# A helix across a sheet: questions about a DUF4258 minibinder

## The surface the binder covers

The binder covers a mixed surface on its target: neighbouring strands with greasy patches, flanked by helices that carry charge. The target is a DUF4258 domain-containing protein from Actinomycetes, and the binder is a minibinder of 85 residues. Every structure and every binding outcome described here is computed, not measured in a laboratory.

Target sequence: MVMDSYLFVEKTYENLATSGIPPLAVTDVLYSTPTVRRHFGSSLQVAGQDRDGAWLAVALVEDDDDDTYTVTGARHLDDDEIDAITRIIEKEER

Starting binder sequence: QSEEEELQELLDDEAFLIKLLLKIHHQNGIELEPERRSTSGSVYYTIKISPPKQEDDLIYYDVEIRVRKKSGTSGSGRYTIYLEQ

Here is the predicted structure of the unmutated complex.
Amino acid sequence: MVMDSYLFVEKTYENLATSGIPPLAVTDVLYSTPTVRRHFGSSLQVAGQDRDGAWLAVALVEDDDDDTYTVTGARHLDDDEIDAITRIIEKEER
Amino acid sequence: QSEEEELQELLDDEAFLIKLLLKIHHQNGIELEPERRSTSGSVYYTIKISPPKQEDDLIYYDVEIRVRKKSGTSGSGRYTIYLEQ
């Protein structure tokens, strides 16, 4: 089974620090379940919870190497966004 | 729920997800490519996103979303997505 590779580069750490989001929280979300995952061309967005239950959306861009994504940034979801994401998750879970 | 209502819900959900992505990219000075195709399960999306535009203190994007189910049923919507500075 081939799994996606997620890269954290210097710009990633700068962007996460600006957003007040620890890199571990991003890792939590990327490997968590349930999540909403959407590809937009070379971009990937993953929304989910970290180990403390905080809701984040993570944005990534596909590298030239297949199945490798560089984290470009993340943000905490507000209450309305959490409501929308949880409704989408519930629909996808059947 | 009617088929038209289901398609509208899919469009609204996708517009929300695009807004969420735009917030992250705008926050970090990254532009999305202007045209995308995306798939979620048995639903296909075609998304066109304008360059960022400015009205007073707001940044906004014009977005057109088309959705097509494997069954052949389709719909589309146009959205104006505003971001805060």
């Amino acid at each position: 089974m081939v799994m996606d590779s997620y890269l954290f580069v210097e710009k990633t750490y700068e962007n996460l620090a600006t957003s007040g989001i620890p890199p571990l929280a991003v890792t939590d979300v990327l490997y968590s379940t349930p999540t909403v995952r959407r590809h937009f061309g070379s971009s990937l967005q993953v929304a989910g919870q970290d180990r403390d239950g905080a809701w984040l959306a993570v944005a990534l861009v596909e590298d030239d190497d297949d199945d490798t994504y560089t984290v470009t940034g993340a943000r905490h979801l507000d209450d309305d966004e959490i409501d929308a994401i949880t409704r989408i998750i519930e629909k996808e879970e059947r | 729920q009617s088929e038209e209502e289901e398609l509208q819900e899919l469009l609204d959900d996708e517009a929300f997800l695009i807004k969420l992505l735009l917030k992250i990219h705008h926050q970090n000075g990254i532009e999305l490519e202007p045209e995308r195709r995306s798939t979620s399960g048995s639903v296909y999306y075609t998304i066109k996103i304008s360059p960022p535009k400015q009205e007073d203190d707001l940044i906004y994007y014009d977005v057109e979303i088309r959705v097509r189910k494997k069954s052949g049923t389709s719909g589309s919507g146009r959205y104006t997505i505003y971001l805060e500075q």

On the target, V36, F40, A57 and A59 supply greasy strand surface, with R38 and R75 adding positive charge. A nearby target helix offers A84, I85 and I88, together with the charged E81 and K91. The binder lays its helix 1 over this ground, and its strand 1 runs near F40. The starting design is the first parent sequence; a mutant replaces it only when its predicted binding is better.

## The loop and the first half of helix 1

Q: Binder residue I30 sits in the loop after helix 1 and packs on the target's T72. Is the I30L mutant predicted to strengthen or weaken binding to the target?

A: Neither; predicted binding stays about the same, and the parent sequence is unchanged. L30 still packs on T72. Leucine is as greasy as isoleucine and similar in size, which probably explains the small effect.

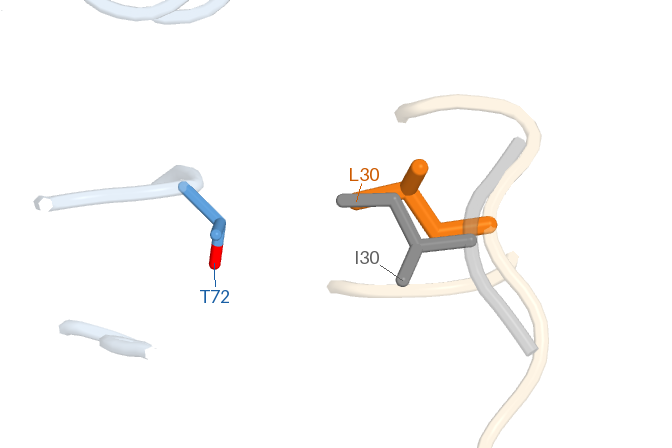
Close-up of I30L, with the old side chain in gray, the new one in orange and the target's T72 in blue. Only one of the repeated predictions is pictured each time, with dashes for its possible hydrogen bonds; a bond that most other predictions lack is treated as absent in the text.

Q: Binder residue F16, on helix 1, packs on E81, A84, I85 and I88 of the target helix. Up, down, or flat: where does predicted binding go after F16W?

A: Down, and by a large margin, so the parent sequence keeps F16. W16 reaches D80, E81 and A84 but loses I85 and I88. Elsewhere, binder residues L17 and L21 lose their backbone hydrogen bonds to Q45, and I24 no longer packs on A57. Tryptophan's greater bulk may be hard to accommodate here.

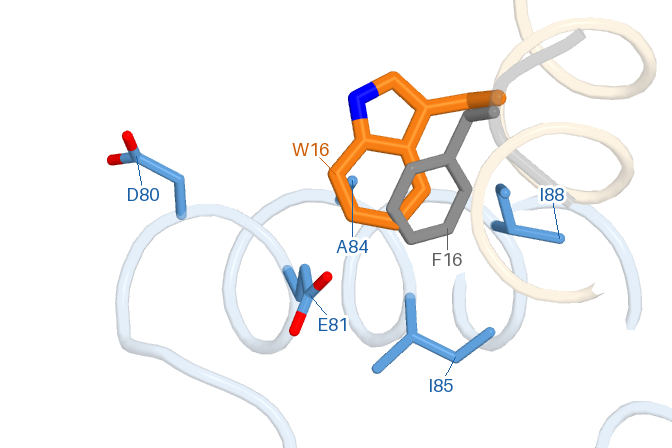
Close-up of F16W with target residues D80, E81, A84, I85 and I88.

Q: The same F16, with the same four target neighbours, can also become a charged residue. Should F16R go into the affinity-maturation round?

A: No; the prediction is that it seriously undermines binding, and the parent sequence stays. R16 forms a salt bridge with D80 and packs on A84, while the binder's D13 gains a salt bridge with R87. Even so, the contacts with I85 and I88 are gone. A charged side chain is probably a poor substitute for a greasy one beside those isoleucines.

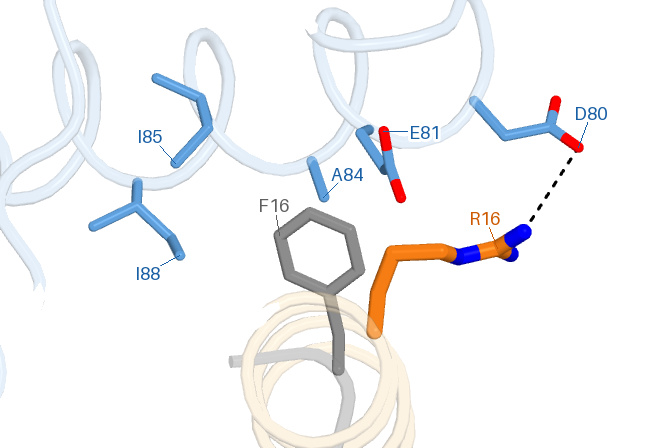
Close-up of F16R with target residues D80, E81, A84, I85 and I88.

Q: Three acidic residues line this part of helix 1. E9 forms a salt bridge with the target's K91; D13 does the same and packs on I88; E14 forms a salt bridge with R38 and packs on F40. After E9W+D13R+E14V, how well is this binder expected to bind?

A: Probably far less well than before, so none of the three mutations is kept. W9 packs on I88 and K91. R13 finds a salt bridge with E92 but also lies near the like-charged R38, and V14 has only faint contact with R38 and F40. Losing three negative charges opposite K91 and R38 is a likely cause, though the mutant cannot show which mutation matters most.

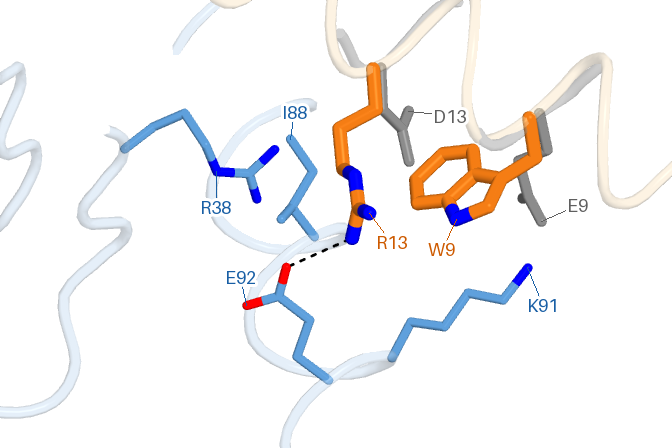
Close-up of E9W and D13R with target residues R38, I88, K91 and E92.

## Helix 1 and strand 1 over the target's strands

Q: Binder residue L21 packs on F40, Q45 and A59, and its backbone hydrogen-bonds to Q45. Would you please tell me where the L21H mutant stands relative to the parent sequence in predicted binding to the target?

A: Level with it, by prediction, and the parent sequence keeps L21. H21 retains all of those contacts, adds packing on S43 and makes a side-chain hydrogen bond to Q45. Histidine can pack as well as hydrogen-bond, so the gain in polarity may simply offset the loss of greasy surface.

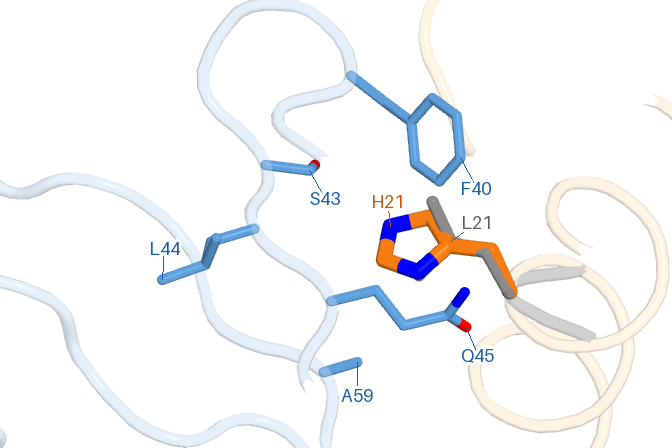
Close-up of L21H with target residues F40, S43, L44, Q45 and A59.

Q: On strand 1 of the binder, S40 hydrogen-bonds to the target's R38 and packs on it. Is the S40T mutant predicted to strengthen or weaken binding?

A: Neither; predicted binding is about the same, and S40 remains in the parent sequence. T40 makes the same hydrogen bond and the same packing contact. Threonine keeps serine's hydroxyl group and adds only a little bulk, which fits the flat result.

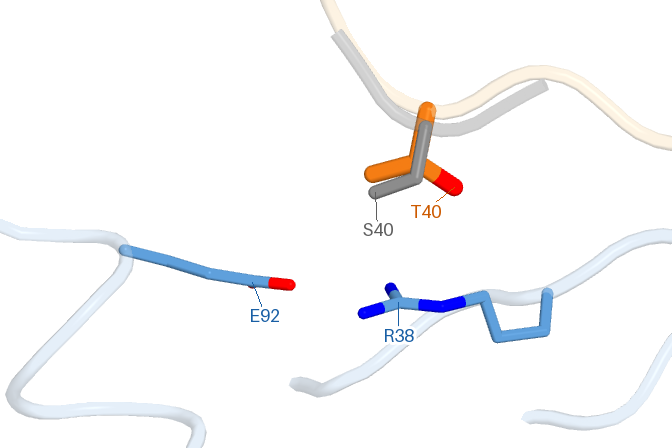
Close-up of S40T with target residues R38 and E92.

Q: Also on strand 1, the side chain of R36 hydrogen-bonds to the backbone of the target's F40, and it packs on F40 and G41. Up, down, or flat: what happens to predicted binding after R36Y?

A: Up, so the mutant becomes the new parent sequence. Y36 still packs on F40 and G41 without the old hydrogen bond. Elsewhere in the binder, H25 gains a hydrogen bond to S43 and E33 gains hydrogen bonds to S42, while I47 loses its packing on F40. An aromatic side chain may suit the neighbourhood of F40 better than a charged one.

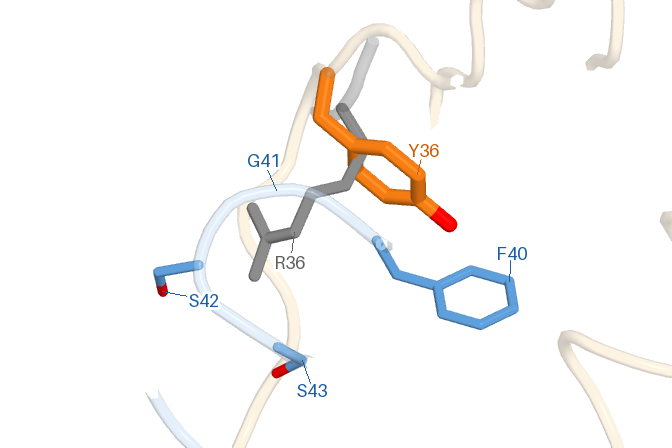
Close-up of R36Y with target residues F40, G41, S42 and S43.

Q: In this new parent sequence, I24 on helix 1 packs on A57, A59, G73, A74 and R75. Q27 hydrogen-bonds to S19, and T39 on strand 1 only grazes R38. Should I24Q+Q27T+T39W go into the affinity-maturation round?

A: Yes; it is predicted to boost binding, and all three mutations are carried forward. The side chain of Q24 hydrogen-bonds to the backbone of A57 and packs on A59 and R75. T27 and W39 have only slight contact with the target. Nearby, N28 gains hydrogen bonds to N15 and A74, although L17 loses its hydrogen bond to Q45. Q24's new polar contact may contribute, but the three mutations arrive together and cannot be ranked from this mutant.

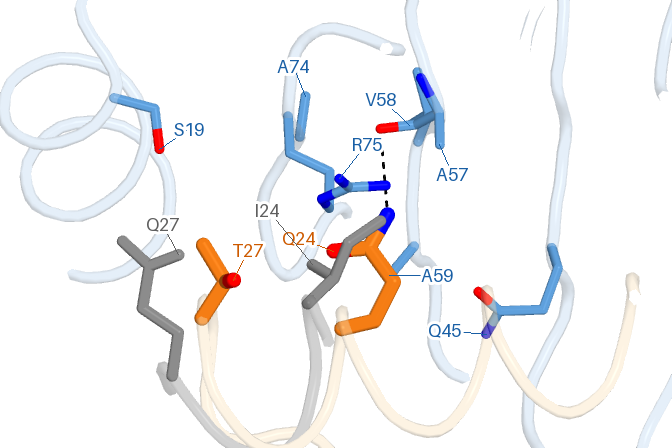
Close-up of I24Q and Q27T with target residues S19, Q45, A57, V58, A59, A74 and R75.

Q: L17, near the middle of helix 1, now packs on the target's R38 and I88. After L17K, how well is this binder expected to bind?

A: Probably less well than before, so L17 stays. K17 packs on V36, R38 and F40 but loses I88. The binder's K19 gains a salt bridge with D78, while N28 loses its contacts with N15 and G73. Placing a positive charge beside the like-charged R38 is a plausible reason for the decline.

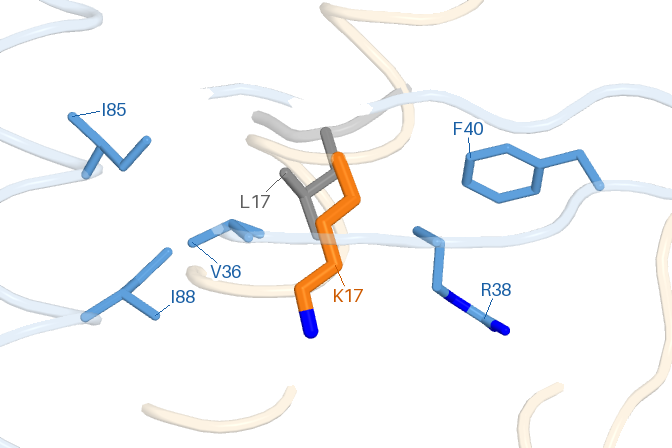
Close-up of L17K with target residues V36, R38, F40, I85 and I88.

## The core and far end of helix 1

Q: Three helix 1 residues change together here. In the parent sequence, L20 packs on E81, L21 packs on F40 and Q45, and Q24 hydrogen-bonds to the backbone of A57 while packing on A59 and R75. Where does the L20I+L21H+Q24I mutant stand relative to the parent sequence in predicted binding?

A: Far behind it, by prediction, and nothing is carried forward. I20 packs on Q45, L77, E81 and I85; H21 keeps only F40; I24 packs on A57, A59, G73 and R75. F16 loses I85 and I88, and N28 loses its hydrogen bond to N15. More greasy contact at two positions evidently does not compensate, but the combination leaves the blame unassigned.

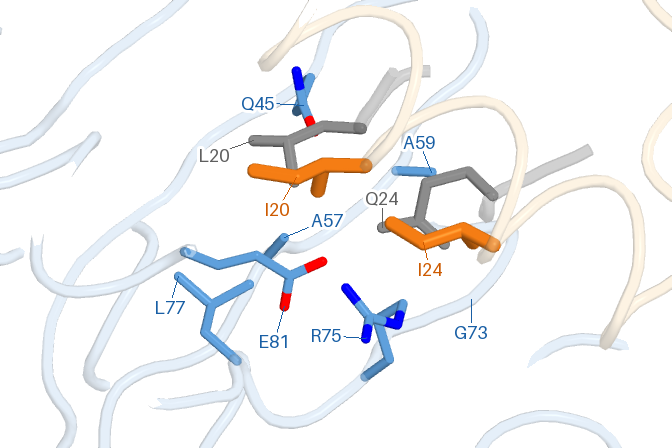
Close-up of L20I and Q24I with target residues Q45, A57, A59, G73, R75, L77 and E81.

Q: H25, also on helix 1, has no lasting contact with the target in the current parent sequence. Is the H25M mutant predicted to strengthen or weaken binding?

A: Predicted to weaken it, so H25 stays. M25 does not settle against the target either. Other binder residues even gain contacts: L17 packs on V36, and S38 hydrogen-bonds to the backbone of H39. The contacts do not explain this result.

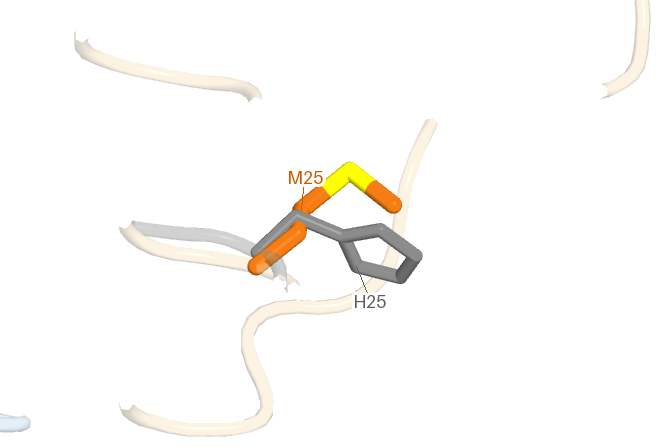
Close-up of H25M, with no target residue close enough to be drawn.

Q: Q24 can also be changed by itself. Its side chain hydrogen-bonds to the backbone of A57, and it packs on A59 and R75. Up, down, or flat: where is predicted binding after Q24I?

A: Down, by a large margin, and the parent sequence keeps Q24. I24 packs on A57, A59, G73 and R75, but the hydrogen bond to A57 is gone. N28 also loses its contacts with N15, G73 and A74. Isoleucine's side chain cannot hydrogen-bond, so the lost polar contact probably outweighs the added greasy packing.

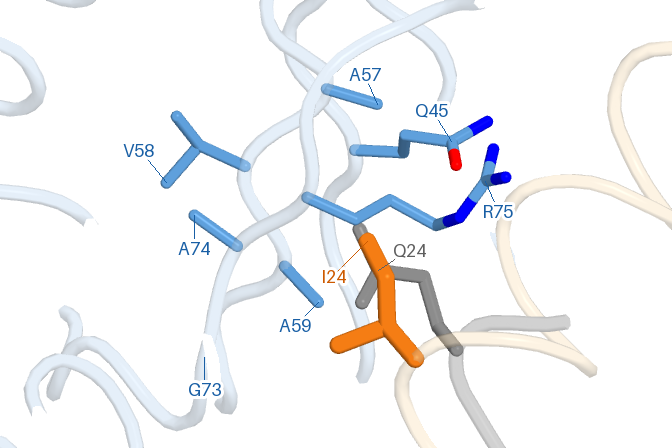
Close-up of Q24I with target residues Q45, A57, V58, A59, G73, A74 and R75.

Q: Back in the loop, I30 still packs on the target's T72. Should I30N go into the affinity-maturation round?

A: No; it is predicted to undermine binding, and I30 stays. N30 replaces the packing with a hydrogen bond to T72, while N28 loses its hydrogen bond to the backbone of A74. A polar side chain seems to serve this spot less well than a greasy one.

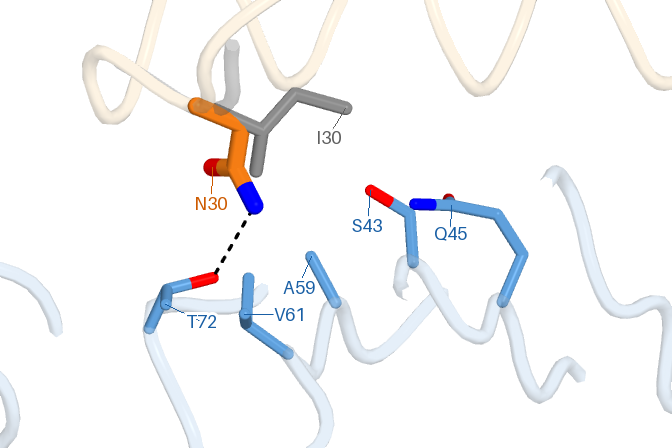
Close-up of I30N with target residues S43, Q45, A59, V61 and T72.

Q: D12 sits on helix 1 without a lasting target contact. After D12E, how well is this binder expected to bind?

A: Probably about as well as before, and the parent sequence is unchanged. E12 also makes no lasting contact. The mutation preserves the negative charge away from the interface, so a small effect is unsurprising.

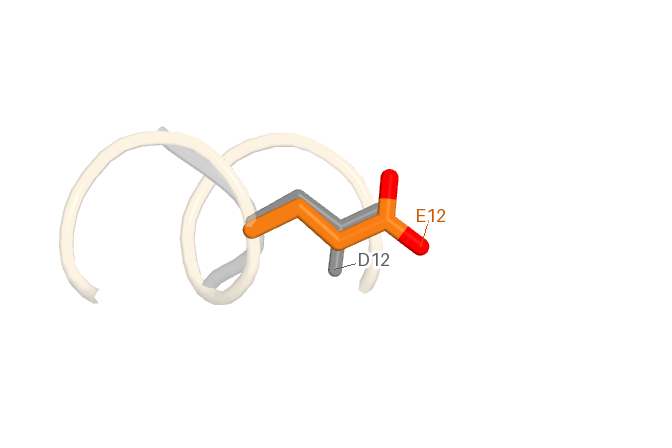
Close-up of D12E, with no target residue close enough to be drawn.

Q: I30, packed on T72, can also lose a little bulk while remaining greasy. Where does the I30V mutant stand relative to the parent sequence in predicted binding?

A: Level with it, by prediction, and I30 is retained. V30 still packs on T72. The shared greasy character of the two side chains probably matters more here than their small difference in size.

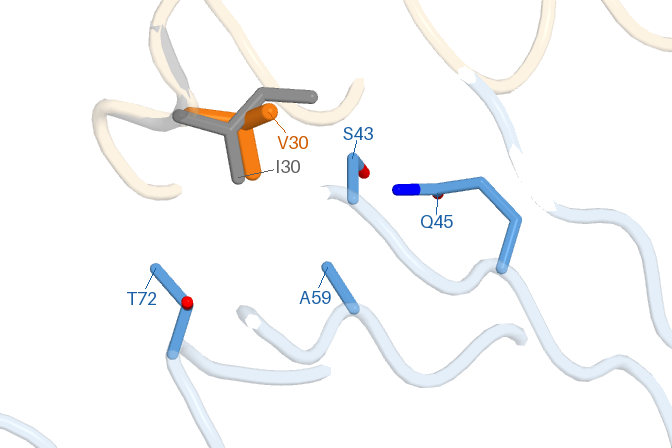
Close-up of I30V with target residues S43, Q45, A59 and T72.

Q: Near the start of helix 1, E9 holds its salt bridge with the target's K91. Is the E9W mutant, with no other mutation, predicted to strengthen or weaken binding?

A: Predicted to weaken it, so the parent sequence keeps E9. W9 makes only marginal contact with K91, even though L17 gains packing on V36 and S38 gains a hydrogen bond to the backbone of H39. Tryptophan has no negative charge to pair with K91, which likely accounts for the loss.

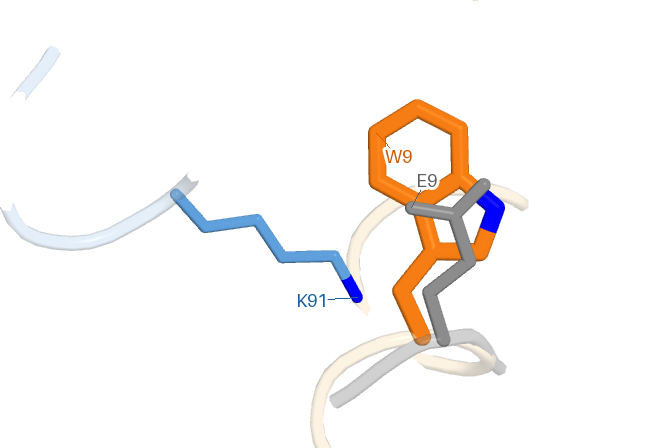
Close-up of E9W with the target's K91.

## The whole interface

The overall best design is the parent sequence carrying R36Y+I24Q+Q27T+T39W. Its predicted binding is far better than that of the starting design.

Final binder sequence: QSEEEELQELLDDEAFLIKLLLKQHHTNGIELEPEYRSWSGSVYYTIKISPPKQEDDLIYYDVEIRVRKKSGTSGSGRYTIYLEQ

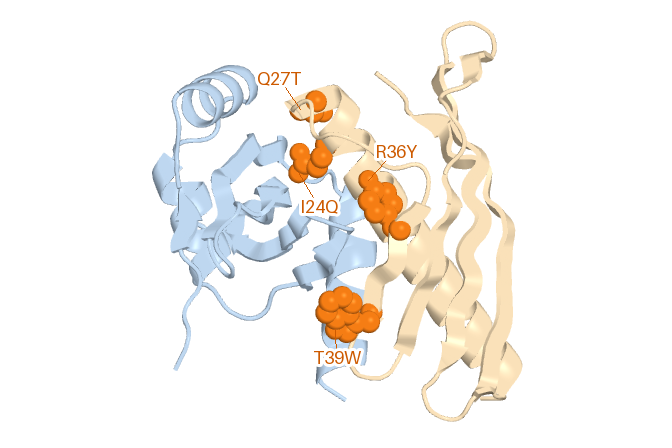
The whole final complex, with the target in pale blue, the binder in pale orange and the side chains that differ from the start as orange spheres.

## What this target wants from a binder

The predictions favor a helix that is greasy in its middle and acidic near its start. Position 16 wants phenylalanine against A84, I85 and I88; both the larger tryptophan and the charged arginine are predicted to cost a great deal. Position 17 favors leucine over lysine near R38 and I88. Position 9 favors glutamate opposite K91. D13 and E14 also face positive charge, but their replacements were tried only together with E9W, so their separate value is uncertain.

Greasier is not always better. At position 24, glutamine is strongly favored over isoleucine in the final setting, probably through its hydrogen bond to the backbone of A57. Position 30 accepts isoleucine, leucine or valine against T72, but asparagine looks worse. Beside F40, position 36 favors tyrosine over arginine.

Some positions are more forgiving: serine and threonine look equivalent at 40, as do leucine and histidine at 21 when that mutation is made alone in the starting design. The separate effects of Q27T, T39W and L20I remain unknown, and the preference for H25 over methionine has no clear explanation in the contacts. The main things to avoid are a positive charge at 16 or 17, loss of the negative charge at 9, and giving up the polar contact at 24 for more greasy surface.